Student: The target is a DUF7793 domain-containing protein from Bacteroidota: MSLIYRGKYSDFWVSDGILYFEYHPIPLVDLKIAKAIVGERLDFQEGRSFPILCKTRGIHDANKAARDYLATQGSYLATAVAVLEERLVAQHMLKLYLKANQPLIPTEVFTEEYYALQFLKPFIKP

The starting minibinder is: MSERERLRIQLRELLRLIRRAGEEAGDDPEALAEAAIGLRFLLAMASRAGLSEDFADEIGDDAIMRRIRAAADAAADDEDDDDDPRFRVV

The predicted pose of the binder on its target:
């Protein structure tokens, strides 16, 4: 297990070629917070691309500006994204959002980490 | 089936989940807030798709939906961000 980078709004680490991304509890993700999170992730990655397992349970809400920013700038240096969301309302919201704002890279929503990791497995670099 | 009608079906499913979450929240204000956030999202999606009137009838005003709606209104009043474009349109 790699060292964990503990950011202001999220934690990042790499394990077995996958970047794990876990949000801290955030009542509302606004544009400033979204920019800070993406900036910290890109700095952590140091130009390296990874498949990303994104754990969104910490997010309570995100406004439109934040959602739009994450949909465009939030996928830089990601080869695929698996979103892990166990809350049924939040999961359904994410699925609808992804259909309306189709990401440029493979992106899927899961309730169980096992299936999220199986989805990411083909994108792990040897 | 049209894209609009497919969205209507998906929003109906979301509404069922919102109602279920509100029923399961009991007295837990964070759990009720989760349902409230879902309702705000549903209404925004419906508005963009021209489905607002369809969902006004389906949402109804029973006790559970009144609690969820009240929580959704309270949460919207607490948002405040000077860099948010919504602040600049008054």
């Amino acid at each position: 297990m790699s060292l964990i980078y503990r950011g202001k709004y999220s934690d990042f680490w790499v394990s077995d070629g996958i970047l794990y991304f876990e949000y801290h509890p955030i009542p509302l993700v606004d544009l400033k917070i979204a920019k800070a999170i993406v900036g910290e992730r890109l700095d952590f990655q140091e130009g390296r691309s990874f498949p990303i397992l994104c754990k969104t349970r910490g997010i309570h809400d995100a406004n439109k500006a934040a959602r739009d920013y994450l949909a465009t700038q939030g996928s830089y240096l990601a080869t695929a994204v698996a979103v892990l969301e166990e809350r049924l309302v939040a999961q359904h919201m994410l699925k609808l959002y992804l259909k309306a704002n189709q990401p440029l890279i493979p992106t899927e929503v899961f309730t169980e980490e096992y299936y999220a990791l199986q989805f990411l497995k083909p994108f792990i670099k040897p | 089936m049209s894209e609009r009608e497919r969205l209507r079906i998906q929003l109906r499913e979301l509404l069922r989940l919102i109602r279920r979450a509100g029923e399961e929240a009991g007295d837990d204000p964070e759990a009720l807030a989760e349902a409230a956030i879902g309702l705000r999202f549903l209404l925004a999606m419906a508005s963009r798709a021209g489905l607002s009137e369809d969902f006004a009838d389906e949402i109804g005003d029973d006790a559970i939906m009144r609690r969820i709606r009240a929580a959704a209104d309270a949460a919207a009043d607490d948002e405040d961000d000077d860099d948010d474009p919504r602040f600049r349109v008054v």

Tutor: Every structure and effect on binding here is computed, not measured.

Student: The binder's Met45 grazes the target's Leu96, while Ala49 makes no lasting contact. Do alanine in place of Met45 and leucine in place of Ala49 weaken binding?

Tutor: Yes, predicted binding is weaker. Neither new residue holds a contact, and the binder shifts, bringing its Glu34 and Ile37 to the target's Val89 and Met93. Either substitution could be responsible. The starting design remains the template, our best so far.

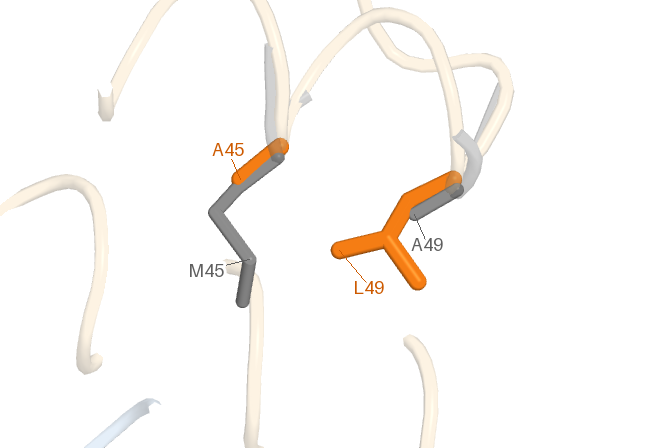
Alanine in place of Met45 and leucine in place of Ala49, old side chains gray and new orange, with no target residue (otherwise blue) near enough to draw. Only one of the repeated predictions is pictured each time, with dashes for its possible hydrogen bonds; the discussion ignores those that don't recur across predictions.

Student: The binder's Leu14, in helix 1, rests against the target's His92 and Met93. With tryptophan in its place, how well does it bind?

Tutor: Probably far less well. No reliable pose emerges, perhaps because the bulky ring cannot fit there.

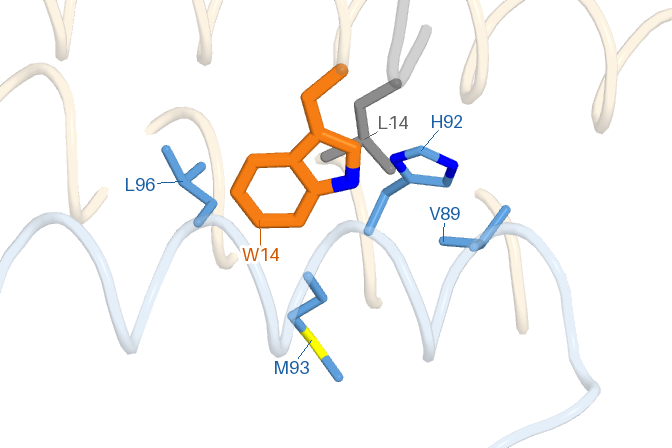
Tryptophan in place of Leu14, with target Val89, His92, Met93 and Leu96.

Student: The binder's Gln10 has a backbone hydrogen bond with target His92 and touches Leu96; its Arg88 has no steady partner. Label glycine in place of Gln10 plus tyrosine in place of Arg88 as gain, loss or neutral.

Tutor: A predicted gain, and the new template. The pose shifts, and Gly10 only brushes Leu96, but Tyr88, in the binder's tail, settles against target Ile59, Ala62, Met93 and Leu94. Covering that hydrophobic patch with a ring plausibly helps, though neither substitution is tested alone.

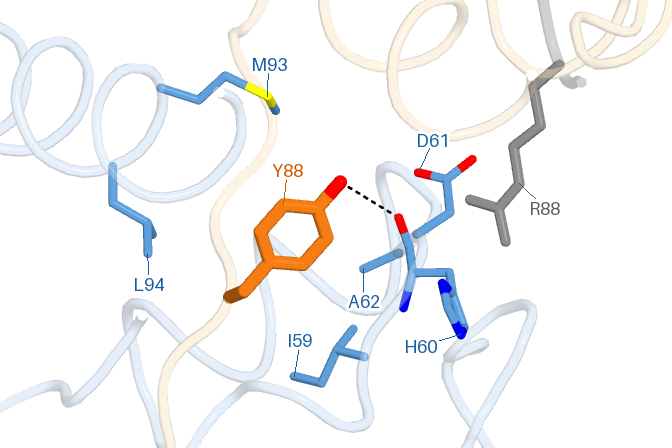
Tyrosine in place of Arg88, with target Ile59, Ala62, Met93 and Leu94.

Student: Phe41, in the binder's helix 2, contacts target Met93, Leu96 and Tyr97. Does leucine in its place improve complementarity?

Tutor: No, modelled binding worsens sharply, with no dependable pose. Leucine may lack the reach and flat face to span those residues.

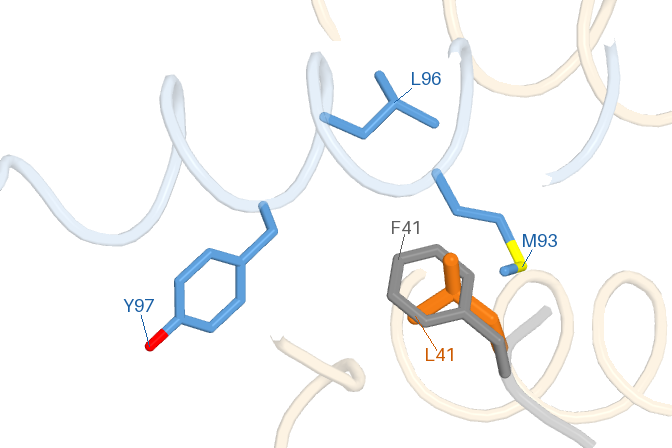
Leucine in place of Phe41, with target Met93, Leu96 and Tyr97.

Student: The binder's Arg40 forms a salt bridge with target Asp61, and its Phe87 lies against target Tyr97 and Leu98. Do methionine in place of Arg40 and valine in place of Phe87 enhance affinity over the template?

Tutor: No, predicted affinity is greatly diminished, and the binder's placement becomes uncertain. Losing the charge pair, the ring or both could explain it.

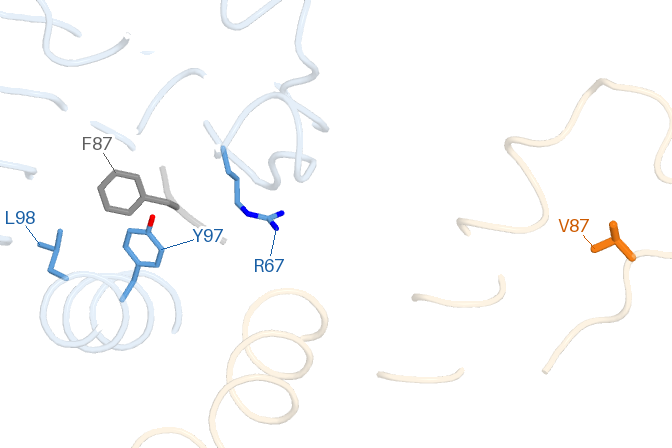
Valine in place of Phe87, overlaid on the earlier pose, with target Arg67, Tyr97 and Leu98.

Student: The binder's Gly10 skims target Leu96, and its Glu34 skims Arg87 and Val89. My colleague thinks isoleucine in place of Gly10 with glutamine in place of Glu34 binds more poorly. Is that true?

Tutor: Yes, far more poorly in the prediction. Both new residues engage those neighbors more fully, but binder Leu14 loses target Met93 and Leu96, and binder Phe41 loses Tyr97. The new contacts may displace more valuable ones.

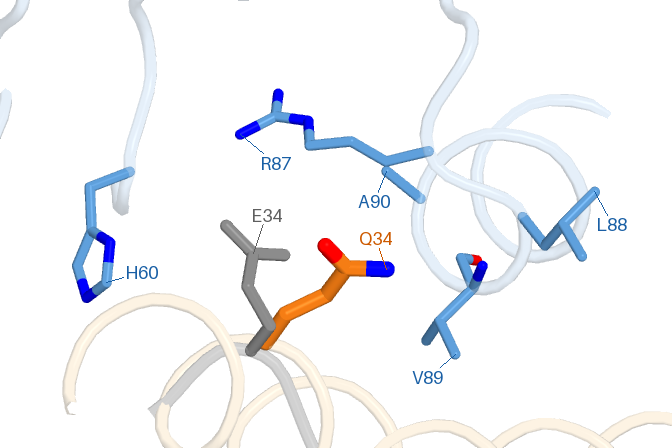
Glutamine in place of Glu34, with target His60, Arg87 and Val89.

Student: The binder's Glu13 just reaches target His92, while its Leu14 sits on Met93 and Leu96. Might methionine in place of Glu13 and lysine in place of Leu14 make a weaker binder?

Tutor: Yes, a much weaker one is predicted, without a trustworthy pose. A charge in that hydrophobic site is the likely problem, though methionine may contribute.

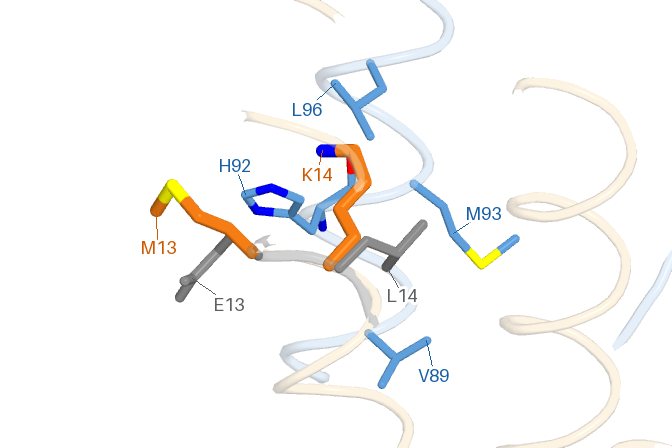
Methionine in place of Glu13 and lysine in place of Leu14, overlaid on the earlier pose, with target His92, Met93 and Leu96.

Student: Arg86, in the binder's tail, lightly touches target Arg67 and Tyr97. With glycine in its place, how well does the variant bind?

Tutor: Probably better, and it becomes the template. Gly86 makes the same faint contacts and binder Val90 loses target Val81, so the contacts don't explain the gain.

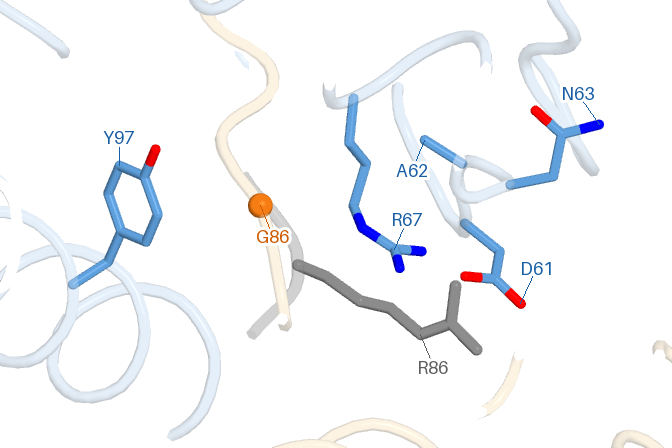
Glycine in place of Arg86, with target Arg67 and Tyr97.

Student: The binder's terminal Val90 nestles against target Phe21, Arg41 and Cys54. Is phenylalanine in its place a gain, a loss or neutral?

Tutor: Neutral, as computed, so valine stays. The ring additionally reaches target Ile52, Gly74, Ser75 and Val81, but more contact need not mean a better fit.

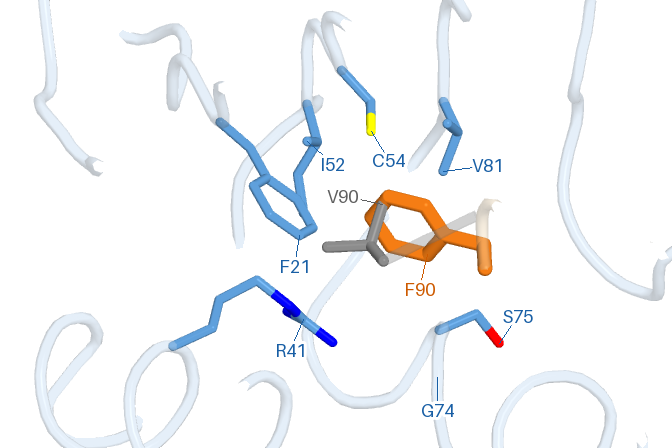
Phenylalanine in place of Val90, with target Phe21, Arg41, Ile52 and Cys54.

Student: In helix 2, the binder's Glu30 grazes target His60, and its Ile37 meets Asp61 and Met93. Do leucine in place of Glu30 and valine in place of Ile37 improve complementarity?

Tutor: Yes, predicted binding improves, and both enter the template. Leu30 now rests on His60, while Val37 keeps isoleucine's partners. Leucine may suit the histidine ring, but the two effects aren't separated.

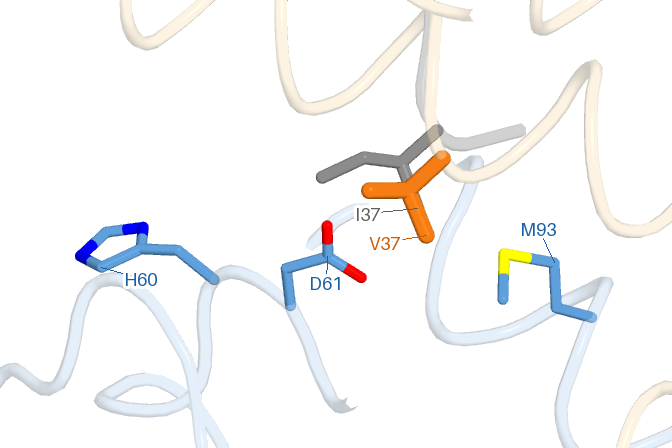
Valine in place of Ile37, with target His60, Asp61 and Met93.

Student: The binder's Val90 now touches target Phe21, Arg41, Cys54 and Gly74. Does phenylalanine in its place enhance affinity over this template?

Tutor: No, predicted affinity is comparable, and valine stays. The ring again adds target Ile52, Ser75 and Val81, suggesting that valine already supplies what this site rewards.

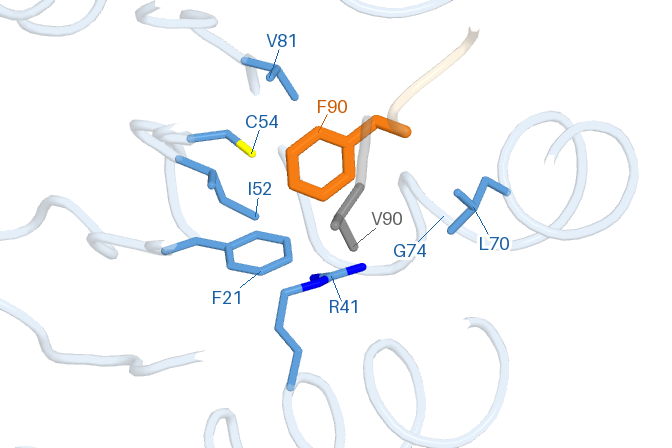
Phenylalanine in place of Val90, with target Phe21, Arg41, Cys54 and Gly74.

Student: The binder's loop residue Asp77 brushes target Asn63 and Lys64. Is my colleague right that lysine in its place binds more poorly?

Tutor: No, modelled binding is comparable, and the template stands. Lys77 finds no stable partner, while binder Glu79 gains a salt bridge to target Arg67. Position 77 seems peripheral.

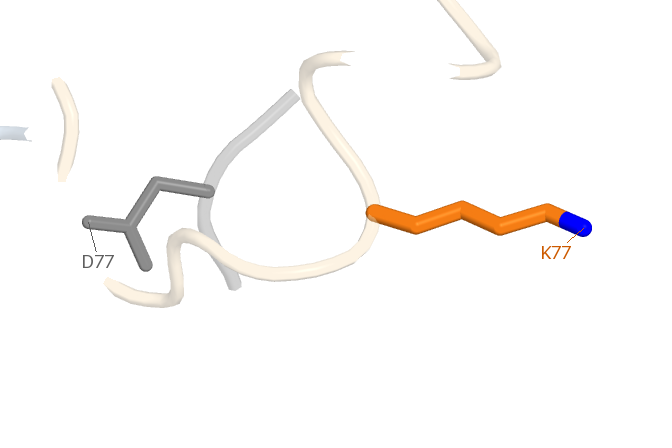
Lysine in place of Asp77, with no target residue near enough to draw.

Student: The binder's Leu14 now contacts target Val89, His92, Met93 and Leu96. I wonder whether valine in its place weakens binding.

Tutor: Yes, it is predicted to. Val14 keeps only His92, and although other binder residues move onto Leu96, Phe41 loses it. Valine is probably too short here.

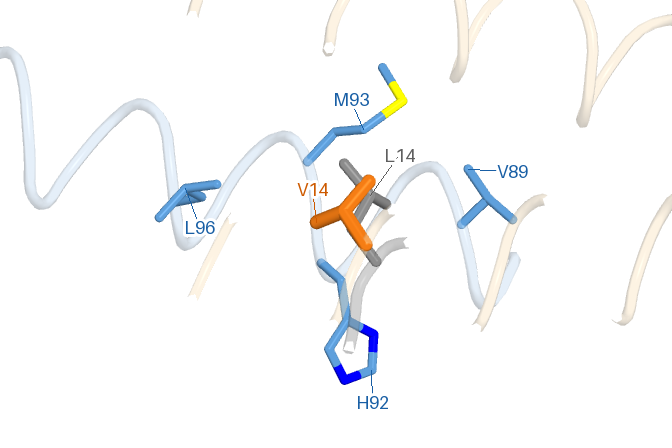
Valine in place of Leu14, with target Val89, His92, Met93 and Leu96.

Student: The binder's Phe41 touches target Met93, Leu96 and Tyr97, and its Phe87 touches Ala71, Leu94, Tyr97 and Leu98. With methionine in place of each, how well does it bind?

Tutor: Probably less well. On the target, Met41 reaches only Arg67 and Met93, and Met87 only Tyr97 and Leu98. Flexible chains seem poorer than rings at one or both positions.

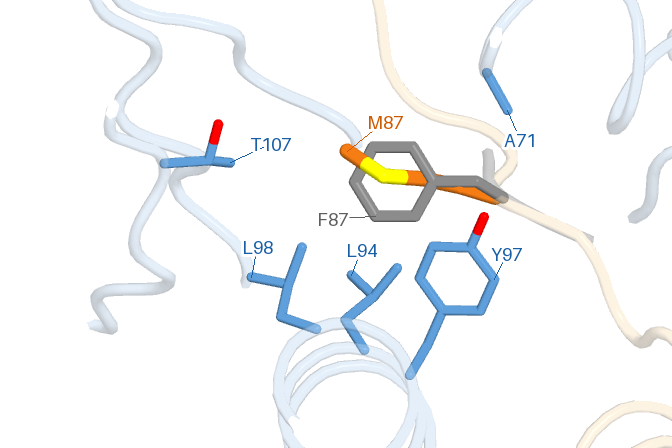
Methionine in place of Phe87, with target Ala71, Leu94, Tyr97 and Leu98.

Student: The binder's Leu7 skims target Leu96, and its Pro85 makes a backbone hydrogen bond to target Arg67. How would you label valine in place of Leu7 plus glutamate in place of Pro85?

Tutor: Neutral in the prediction, so neither is kept. Val7 has no lasting contact, and Glu85 loses the hydrogen bond. A new backbone bond from binder Val89 to target Tyr23 may compensate.

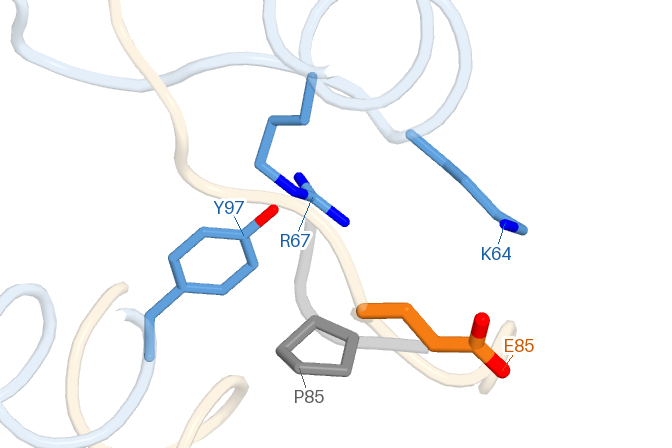
Glutamate in place of Pro85, with target Lys64, Arg67 and Tyr97.

Student: The binder's Gly86 faintly touches target Arg67 and Tyr97. Does arginine back in its place improve complementarity?

Tutor: No, computed binding is essentially unchanged, so glycine stays. Arg86 leans on Arg67, and binder Glu34 gains a hydrogen bond to target His60. Glycine's earlier advantage may therefore depend on the surrounding sequence.

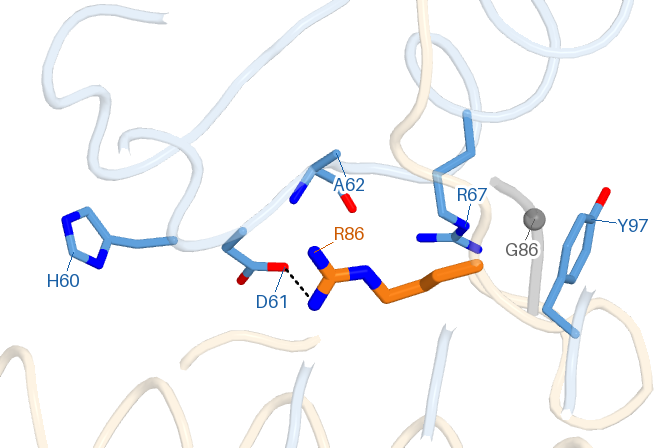
Arginine in place of Gly86, with target His60, Arg67 and Tyr97.

Student: Which design is best overall?

Tutor: The template carrying Gly10, Leu30, Val37, Gly86 and Tyr88. Its interface is confidently modelled, and it is predicted to bind far better than the start: MSERERLRIGLRELLRLIRRAGEEAGDDPLALAEAAVGLRFLLAMASRAGLSEDFADEIGDDAIMRRIRAAADAAADDEDDDDDPGFYVV

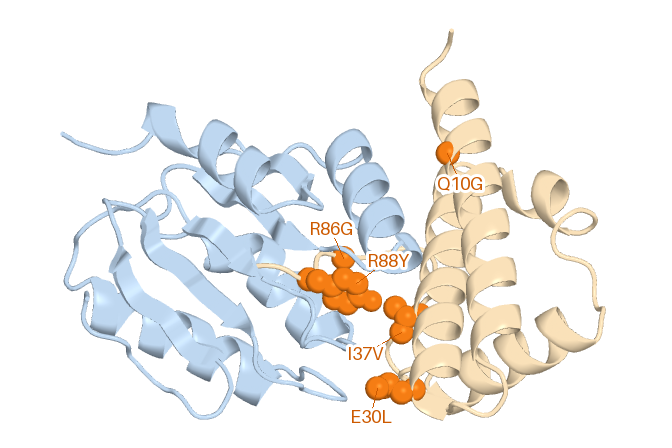
The final complex, target pale blue and binder pale orange, with side chains that differ from the start as orange spheres.

Student: What does this target want from a binder?

Tutor: The predictions favor hydrophobic cover for the target's helical surface from His92 to Leu98, supplied by binder Leu14, Phe41, Phe87 and Tyr88. Leucine suits position 14 and an aromatic ring suits 41. Rings at 87 and 88 also look favorable, as do Leu30 and Val37, though that evidence comes from paired substitutions.

Around this core, binder Arg40 pairs with target Asp61, and binder Asp80 and Asp84 with target Arg67 and Lys64. Valine suffices at binder position 90. The predictions argue against bulkier, shorter or charged residues at 14, against giving up the interface rings, and against adding edge contacts at the core's expense.